Side-chain swaps in an antibody Fv modelled against an Intestinimonas DUF3783 protein

The target is a DUF3783 domain-containing protein from Intestinimonas, and the sequence used may be a single domain of it. The site spans two helices, a short strand and neighbouring loops, mixing hydrophobic side chains with polar and charged ones.

Target sequence: MASVLYYEPLVMMGPGAIAQVCGRFGLTVCPVSRDQVGQTVGFLAGYQGFEARPGKEEAPKDRVLVFCEVDRETLDQVLEALKAAGAPASLKAILTGTNAGWPFARLARELSAEHRAMGRA

Starting Fv: VH: EVQLVESGGSVVQPGRALRLSCAASGITIGDYNAYWVRQAPGKGLEWLGVIIRGSDDKYYADSVKGRFTISRDNSKNTLYLQMNSLRIEDTAVYYCAKLDYSLQQFYDGLAVWGQGTTVTVSS VL: QSVLTQPRSVSGSPGQSVTISCTGTSSDVAFVYGVSWYQQHPGKAPKFMIYDFSKRPSGVPDRFSGSKSGNTASLIISGLQAEDEADYYCSSETVKRPWVFGGGTQLTVL

Predicted starting complex, target first:
């Protein structure tokens, strides 16, 4: 089912506009807490074949959205609506076969590094 | 320039083993997900397996699981495919391929392919 | 078994346009996570032609394009040339299978 993993780095901030926009397009918002960031993205998204993992990962500093089973037309609409609603800045990825086995924190670090590389170009 | 070059293909009898190599140049192969893909004569492309960048995690197609093993030697910048218990239906051209992707631009693709190496399994 | 279905063959005349379809057989990740297209001439390795449904890698002519509608991705070749005669494969990945290929389409230029 269409969903979005939502990691908020600011402990006191609720999902606000992000949840409102995503919910309007039928996406289930699945929060990812600081103590869950060591789990794989596939595990957090609820897929069979991904086991709970021991271990601790440093909490990501950026807000992250990972879209799961969202078709590209709907995703484009959500992205436009997030911008129009003035939603807080976030880094965004799609759950894929490539990244499903990564710890969430690793996906977040790869996103942050990619974002910095593109911004410095 | 980025290149992948497969080698080690030969004619072997059923039940035997063979190891294929995929030498990379112009990149560090361990920085990328790397794939083995084969193509039987007159047939389409068949994914065989992947080794995940930065780790030794590997995934295999059901058709070869338990018989084929992927490995990587970073000091030689080389990917390997160990094929055990070979069958006639394993006759194919074998390719290695490198994944390109962008997380935030939402794309991936097998951007670089080797030229292939031919394995013939016959009695 | 392929979760991506392509026609076995298509044909066209020089200068015309052809479309090669790639249809997912279930609610499959192929159309959530993007589709890539590969061209293969006889005896040669596949060549990366289209990614993310419609984007071209550097060096691919703009007469090659792609689109998506529902559960079907399409490769569109306009201004057909003799050198376009080849096999074409769509590909994508699912959460559990890092990579799947369609069965391939043989393009003949008449």
């Amino acid at each position: 089912m269409a969903s979005v993993l939502y990691y908020e780095p600011l402990v006191m901030m609720g999902p606000g506009a992000i949840a409102q926009v995503c919910g309007r397009f039928g996406l289930t918002v699945c929060p990812v807490s600081r103590d869950q960031v060591g789990q794989t993205v596939g595990f957090l998204a609820g897929y069979q074949g991904f086991e709970a993992r021991p271990g601790k990962e440093e909490a990501p500093k950026d807000r992250v959205l990972v879209f799961c089973e969202v078709d590209r037309e709907t995703l484009d609409q959500v992205l436009e609506a997030l911008k129009a609603a003035g939603a807080p800045a976030s880094l965004k990825a799609i759950l894929t076969g490539t990244n499903a086995g990564w710890p969430f924190a690793r996906l977040a670090r790869e996103l942050s590094a990619e974002h910095r590389a593109m911004g410095r170009a | 320039e980025v290149q992948l070059v497969e080698s080690g293909g030969s004619v072997v009898q059923p039940g035997r083993a063979l190891r294929l190599s995929c030498a990379a140049s112009g990149i560090t192969i361990g920085d990328y997900n790397a794939y083995w893909v084969r193509q039987a004569p007159g047939k389409g492309l068949e994914w065989l397996g992947v080794i995940i960048r930065g780790s030794d995690d590997k995934y295999y197609a059901d058709s070869v699981k338990g018989r084929f093993t992927i490995s990587r030697d970073n000091s030689k910048n080389t990917l390997y495919l160990q094929m055990n218990s070979l069958r006639i239906e394993d006759t194919a051209v074998y390719y290695c391929a490198k994944l390109d992707y962008s997380l935030q631009q939402f794309y991936d693709g097998l951007a670089v392919w080797g030229q292939g190496t031919t394995v013939t399994v016959s009695s | 078994q392929s979760v991506l279905t392509q026609p076995r063959s298509v044909s066209g005349s020089p200068g015309q346009s052809v479309t090669i379809s790639c249809t997912g057989t279930s609610s499959d990740v192929a159309f959530v996570y993007g589709v890539s297209w590969y061209q293969q001439h006889p005896g040669k390795a596949p060549k990366f032609m289209i990614y993310d449904f419609s984007k071209r890698p550097s060096g691919v002519p703009d007469r090659f394009s792609g689109s998506k509608s529902g559960n079907t991705a399409s490769l569109i070749i306009s201004g057909l040339q003799a050198e376009d005669e080849a096999d074409y494969y769509c590909s994508s990945e699912t959460v559990k299978r890092p990579w799947v290929f369609g069965g391939g389409t043989q393009l003949t230029v008449l």

All structures are computer models, and every effect on binding is predicted from their interfaces rather than measured. Binder residues are marked HC (heavy chain) or LC (light chain), and unmarked residues belong to the target. Numbering runs sequentially along each chain and follows no antibody scheme. Each round modifies the current lead, initially the starting Fv.

Round 1. The swaps are HC Arg53Lys/Leu99Thr/Ser102Lys and LC Asp52Met. HC Arg53 forms a salt bridge with Glu110 beside the like-charged Arg106, HC Leu99 rests against Thr98, HC Ser102 hydrogen-bonds to Glu114, and LC Asp52 pairs with Arg72. The variant is dropped, as it is predicted to bind far worse. It cannot be placed reliably on the target. Methionine cannot keep the Arg72 salt bridge, which may contribute, but the swaps cannot be judged separately.

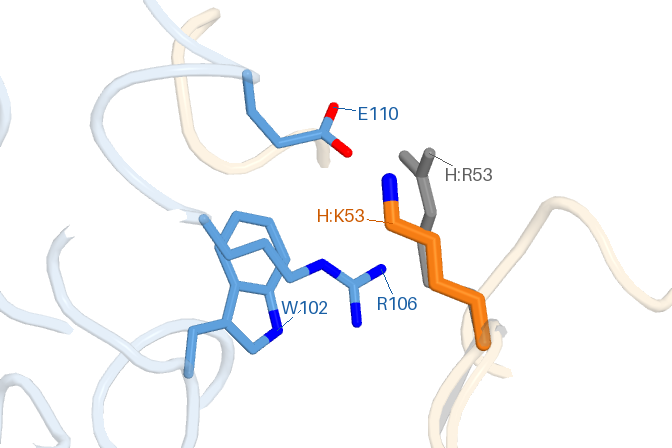
HC Arg53Lys, laid onto the earlier design's pose near Trp102, Arg106 and Glu110, with the old side chain gray, the new one orange and target residues blue. Throughout, dashed lines are the polar contacts of just the one model drawn; the text goes by what most predictions agree on, which may be fewer bonds.

Round 2. HC Leu103Arg alters a CDR-H3 residue that nestles among Trp102, Leu107, Glu110 and Leu111 and hydrogen-bonds through its backbone to Glu114. In terms of predicted binding, the swap makes the Fv far inferior to the current lead. No dependable binding mode emerges. Despite the nearby glutamates, a long, charged side chain probably fits poorly in this largely hydrophobic patch.

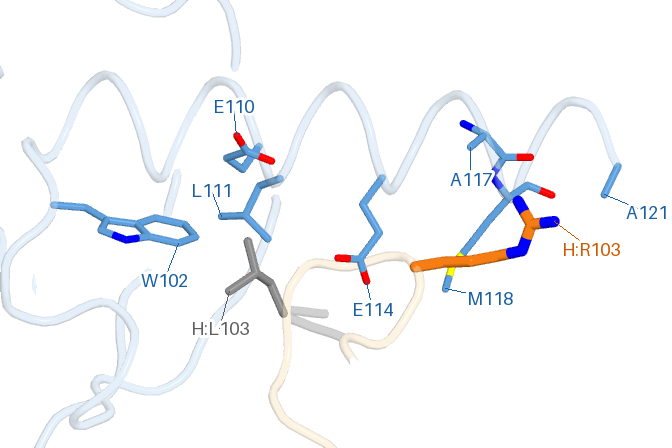
HC Leu103Arg, laid onto the earlier design's pose, with Trp102, Glu110, Leu111 and Glu114.

Round 3. This round combines HC Tyr35Ser/Phe106Val with LC Tyr33Leu/Asp52Pro. HC Tyr35 grazes Thr98, while HC Phe106 lies against Leu75, Leu79, Lys92, Ala93 and Ile94. LC Tyr33 covers Ile94, Leu95 and Thr96 and hydrogen-bonds to the Leu95 backbone, and LC Asp52 pairs with Arg72. Together the swaps greatly weaken the predicted interaction, and the model finds no convincing placement. Shrinking the aromatics along the strand plausibly removes too much packing, though the lost acid may also matter.

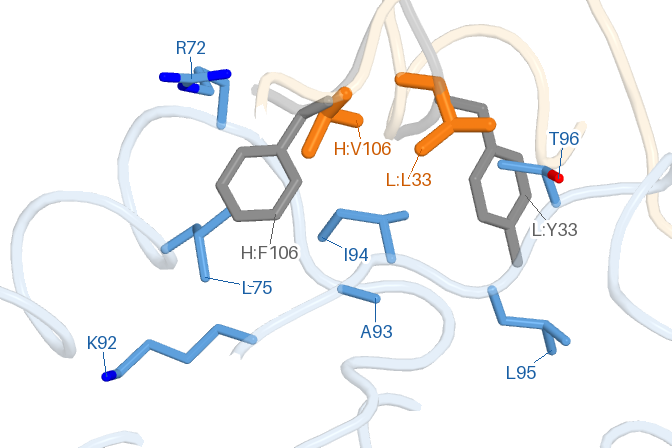
HC Phe106Val and LC Tyr33Leu, with Arg72, Leu75 and the stretch from Lys92 to Thr96.

Round 4. The swaps are HC Tyr35Ile/Arg53Ser and LC Asp52Glu/Phe53Leu. HC Tyr35 brushes Thr98, HC Arg53 bridges to Glu110 near Arg106, and both LC residues engage Arg72, by charge and by packing respectively. The variant is expected to bind worse and is discarded. HC Ser53 trades the salt bridge and the repulsion for hydrogen bonds to Arg106, and LC Glu52 keeps its pairing with Arg72. HC Ile35 and LC Leu53 hold no lasting contact. Elsewhere, HC Leu103 loses Leu107, and the salt bridge from LC Lys68 to Glu73 disappears. These losses apparently outweigh the new bonds.

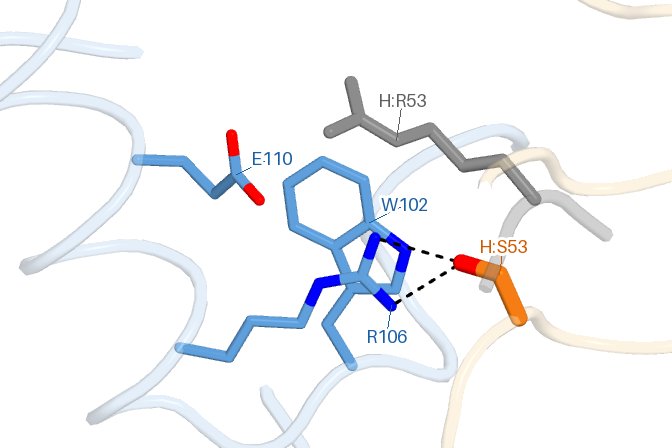
HC Arg53Ser, with Trp102, Arg106 and Glu110.

Round 5. HC Leu103Asn replaces the leucine seated among Trp102, Leu107, Glu110 and Leu111. For predicted binding, this leaves the Fv well below the current lead, and its position on the target becomes uncertain. Asparagine is close to leucine in size but polar. Taken with round 2, this suggests that the patch needs a nonpolar side chain.

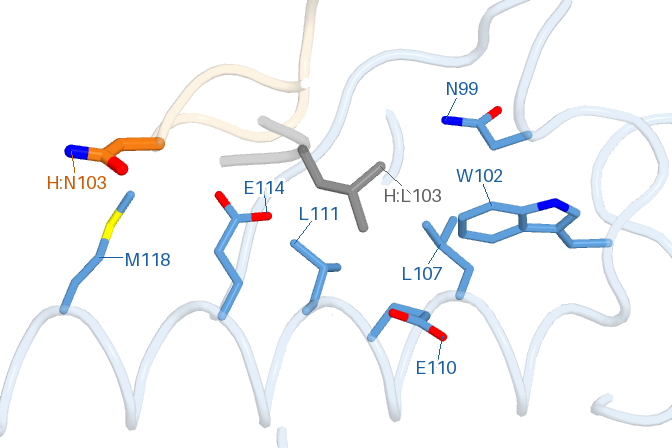
HC Leu103Asn, laid onto the earlier design's pose, with Trp102, Leu107, Glu110, Leu111 and Glu114.

Round 6. HC Tyr35Arg/Ser102Asn is combined with LC Tyr33Trp/Thr94Ala. HC Tyr35 and LC Thr94 only skim Thr98 and Gly97, respectively. HC Ser102 bonds to Glu114, and LC Tyr33 lies along Ile94, Leu95 and Thr96. The set sharply weakens the modelled interaction, with no trustworthy pose. Tryptophan is bulkier than tyrosine and lacks its hydroxyl, but any of the swaps could be responsible.

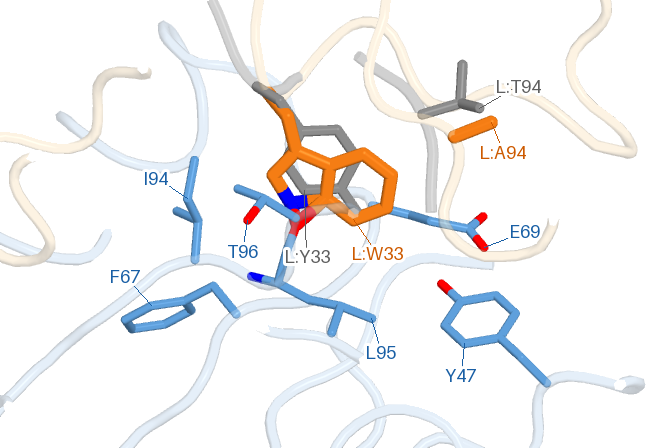
LC Tyr33Trp/Thr94Ala, with Tyr47, Glu69, Ile94, Leu95 and Thr96.

Round 7. The swaps are HC Asn33His/Asp108Tyr and LC Phe31Asn/Arg97Ser. Both HC residues graze Thr98, LC Phe31 brushes Arg72, and LC Arg97 has no stable contact. The variant is predicted to bind far better and becomes the current lead. HC His33 meets Trp102, while HC Tyr108 lies against Thr96 and Thr98 and hydrogen-bonds to Asn99. LC Asn31 makes a backbone-to-backbone bond with Arg72, and LC Ser97 stays clear of the target. Further hydrogen bonds join HC Tyr101 to Glu110, the LC Val32 backbone to Arg72, and the LC Thr94 and Gly97 backbones, although HC Gln104 loses His115. Turning marginal contacts into close ones probably explains the gain, but the credit belongs to the set.

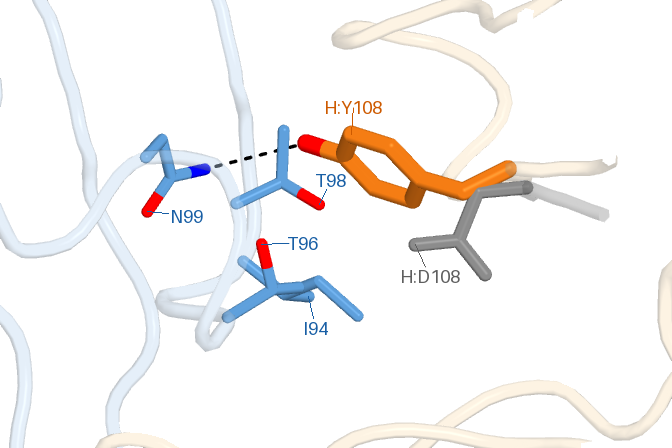
HC Asp108Tyr, with Ile94, Thr96, Thr98 and Asn99.

Round 8. This round tests HC Ser102Gly/Leu103Phe/Gln104Asn with LC Phe53Ile. All three HC residues hydrogen-bond to Glu114. HC Leu103 also fills the patch by Leu107 and Leu111, HC Gln104 touches Met118, and LC Phe53 leans on Arg72. In computed binding, the variant is far inferior to the current lead, and no reliable complex forms. Reshaping this stretch of CDR-H3 may spoil its fit to the helix, though the effect of phenylalanine alone is unknown.

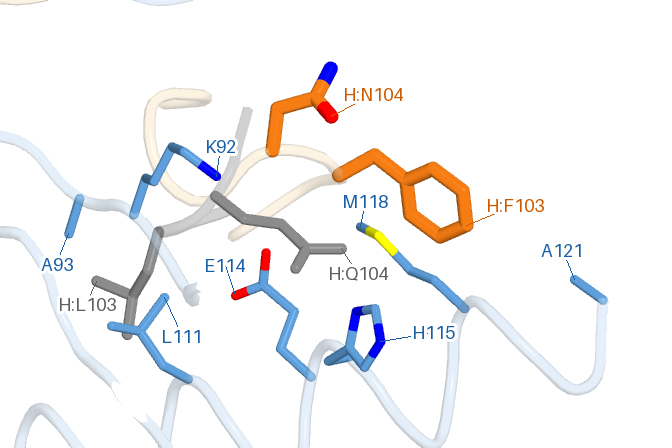
HC Leu103Phe/Gln104Asn, laid onto the earlier design's pose, with Leu111, Glu114, His115 and Met118.

Round 9. The swaps are HC His33Phe/Ile52Leu/Ser55Arg/Tyr108Asp. HC His33 contacts Trp102, HC Ile52 and HC Ser55 skim Arg106, and HC Tyr108 engages Thr96, Thr98 and Asn99. The combination greatly weakens the predicted interaction. HC Phe33 touches Trp102 and Glu110, and HC Leu52 touches Trp102 and Arg106. However, HC Arg55 sits near the like-charged Arg109, HC Asp108 merely grazes Thr98, and LC Val32 and LC Phe53 let go of Arg72. The added packing seems unable to offset the repulsion and lost contacts.

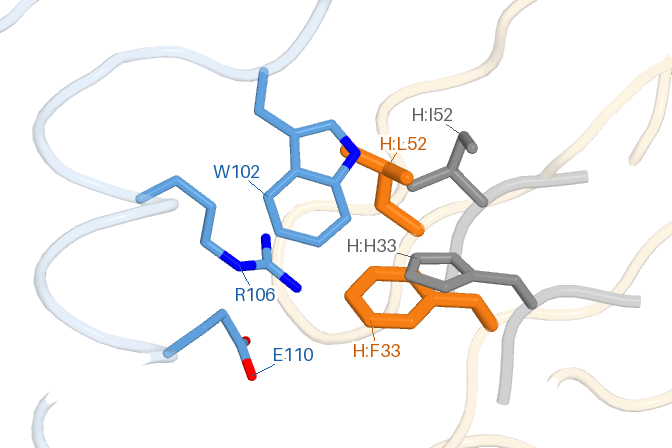
HC His33Phe/Ile52Leu, with Trp102, Arg106 and Glu110.

Round 10. LC Glu93Pro changes a CDR-L3 residue that rests on Thr96 and hydrogen-bonds to Thr98 and to the backbone of Gly97 and Thr98. The variant is dropped, with worse predicted binding. Proline keeps only the Thr96 contact. HC Tyr108 also loses Thr98 and Asn99, and HC Tyr101 loses Glu110, while packing appears from HC His33 to Thr98, HC Gln104 to His115 and HC Phe106 to Arg72. The carboxylate probably secures this target loop by accepting hydrogen bonds, which proline's ring cannot do.

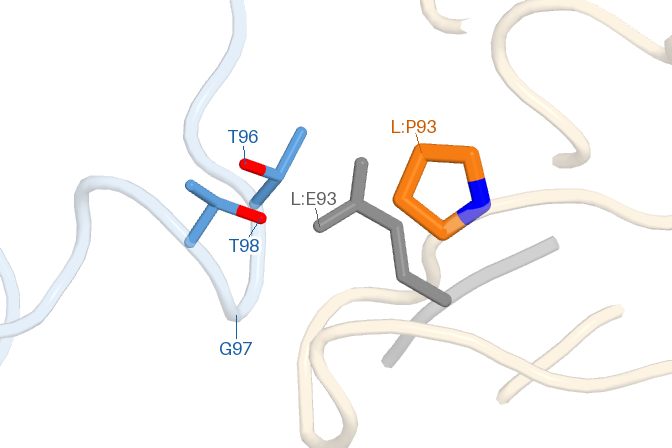
LC Glu93Pro, with Thr96, Gly97 and Thr98.

Round 11. HC Gly109Ala is combined with LC Asn31Leu/Gly34Ser/Glu93Lys. HC Gly109 has no lasting contact, LC Asn31 bonds to the Arg72 backbone, LC Gly34 brushes Arg72, and LC Glu93 bonds to Gly97 and Thr98. For predicted binding, the variant falls far below the current lead. HC Ala109 remains out of contact, LC Leu31 and LC Ser34 only graze Arg72, and LC Lys93 retains just Thr96. HC Tyr101 and HC Tyr108 suffer the same losses as in round 10, although LC Val32 gains Asp71 and LC Tyr33 gains Ile94 and Leu95. Lysine's amine cannot accept hydrogen bonds either, and the lost Arg72 bond may deepen the penalty.

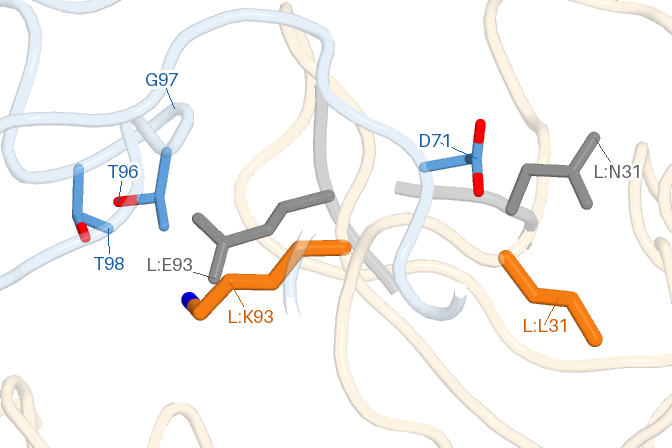
LC Asn31Leu/Glu93Lys, with Asp71, Thr96, Gly97 and Thr98.

Round 12. The swaps are HC His33Asn/Tyr108His and LC Asn31Leu/Gly34Ser. HC His33 touches Trp102, HC Tyr108 engages Thr96, Thr98 and Asn99, LC Asn31 bonds to Arg72, and LC Gly34 skims it. The set severely weakens the computed interaction, and the Fv cannot be positioned with confidence. The likely cause is the simultaneous replacement of residues that gained contacts in round 7.

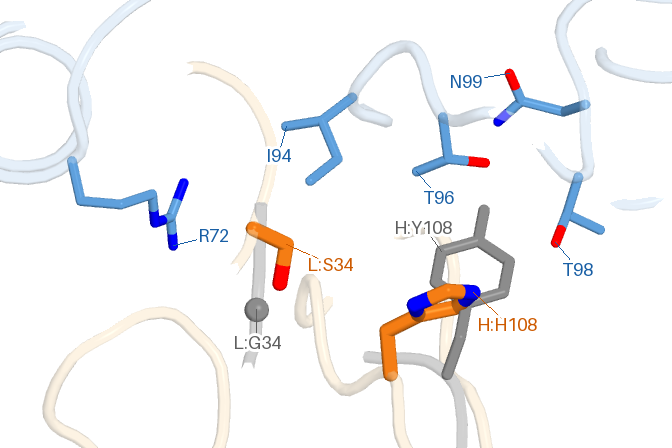
HC Tyr108His and LC Gly34Ser, with Arg72, Thr96, Thr98 and Asn99.

Round 13. HC Asp57Glu lengthens a CDR-H2 side chain that has no regular contact with the target. The prediction is essentially no gain and no loss, so the current lead stays. Glutamate also remains off the interface and carries the same charge, which presumably explains the indifference.

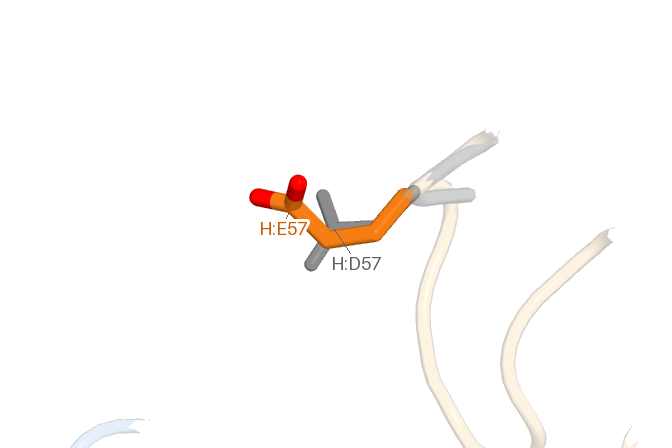
HC Asp57Glu, with no target residue near enough to be drawn.

Round 14. HC Tyr108Val replaces the ring that lies against Thr96 and Thr98 and bonds to Asn99. In predicted binding, the swap makes the Fv far inferior to the current lead. Valine only brushes Thr98, and HC Gln104 regaining His115 does not compensate. This single swap shows that the position matters in the model, probably because a short side chain cannot reach across the loop. The poor contact of aspartate here fits that reading.

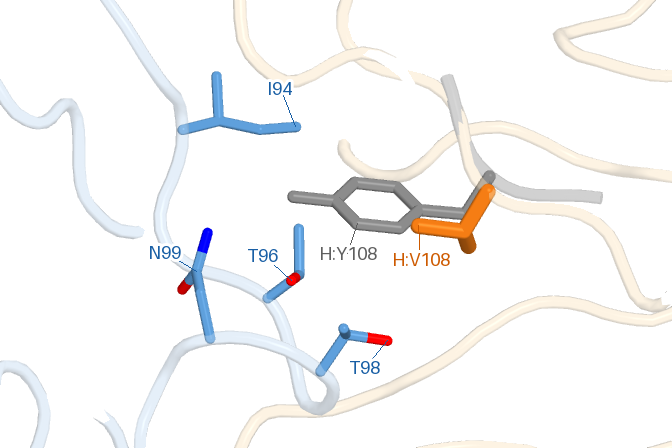
HC Tyr108Val, with Ile94, Thr96, Thr98 and Asn99.

Round 15. HC Leu99Glu alters a CDR-H3 residue that, in the current lead, only grazes Thr98. The swap strengthens the predicted interaction and is carried forward. Glutamate itself touches Thr98 just as lightly. HC His33 and HC Ile52 gain packing against Thr98, and HC Gln104 against His115. Meanwhile, HC Tyr101 loses Glu110, HC Leu103 loses Trp102 and HC Tyr108 loses Thr98. These mixed changes do not clearly explain the improvement.

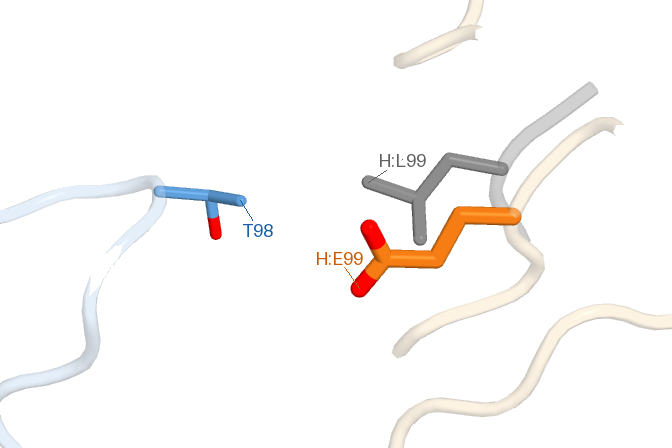
HC Leu99Glu, with Thr98.

Round 16. LC Val32Met changes a CDR-L1 residue that rests against Glu69 and bonds through its backbone to Arg72. The variant is expected to bind far worse and is dropped. Methionine holds no stable contact, and LC Asn31 loses its bond to Arg72. New contacts from HC Arg53 to Trp102, HC Phe106 to Arg72 and LC Tyr33 to the Glu69 backbone do not make up for this. Compact, branched valine may hold CDR-L1 in the shape that its backbone bonds require.

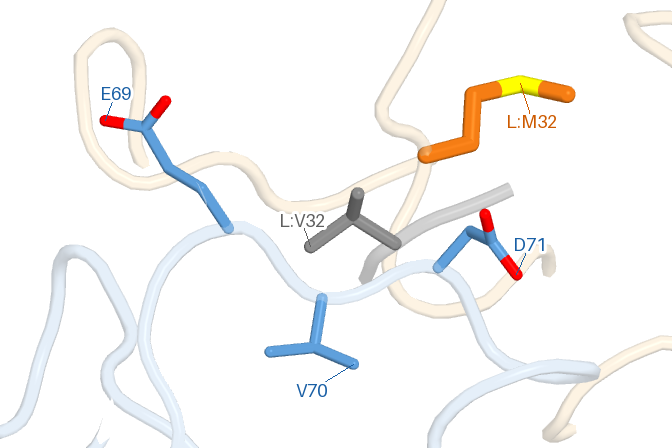
LC Val32Met, with Glu69, Val70 and Asp71.

The best design is the round 15 lead, which carries HC Asn33His/Leu99Glu/Asp108Tyr and LC Phe31Asn/Arg97Ser. It is predicted to bind far better than the starting Fv, and its interface is modelled with confidence.

Final Fv: VH: EVQLVESGGSVVQPGRALRLSCAASGITIGDYHAYWVRQAPGKGLEWLGVIIRGSDDKYYADSVKGRFTISRDNSKNTLYLQMNSLRIEDTAVYYCAKEDYSLQQFYYGLAVWGQGTTVTVSS VL: QSVLTQPRSVSGSPGQSVTISCTGTSSDVANVYGVSWYQQHPGKAPKFMIYDFSKRPSGVPDRFSGSKSGNTASLIISGLQAEDEADYYCSSETVKSPWVFGGGTQLTVL

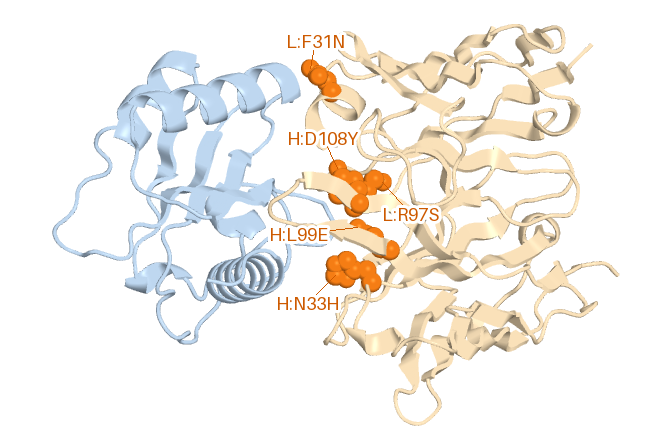
The whole final complex, with the target pale blue, the binder pale orange and side chains that differ from the start as orange spheres.

The predictions favor a CDR-H3 that combines hydrophobic packing with hydrogen bonds. Single swaps support a nonpolar leucine at HC 103, against Leu107 and Leu111, and a long aromatic tyrosine at HC 108, against Thr96. In the light chain, they support a hydrogen-bond-accepting glutamate at LC 93, facing Thr96 and Gly97, and a compact valine at LC 32, beside Glu69 and Arg72. Glutamate is also preferred to leucine at HC 99, for unclear reasons.

Other preferences rest on modelled contacts and combined swaps, so they are less certain. They include the ring of HC Phe106 by Leu75, Leu79 and Ile94, the polar HC Ser102 and HC Gln104 at Glu114, and HC His33 against Thr98 and Trp102. Around Arg72, the favored arrangement is an acid at LC 52, an aromatic at LC 53 and a backbone bond from LC Asn31. The predictions argue against arginine or asparagine at HC 103, short side chains at HC 108, loss of the LC 93 carboxylate, methionine at LC 32 and, more tentatively, added positive charge near Arg109.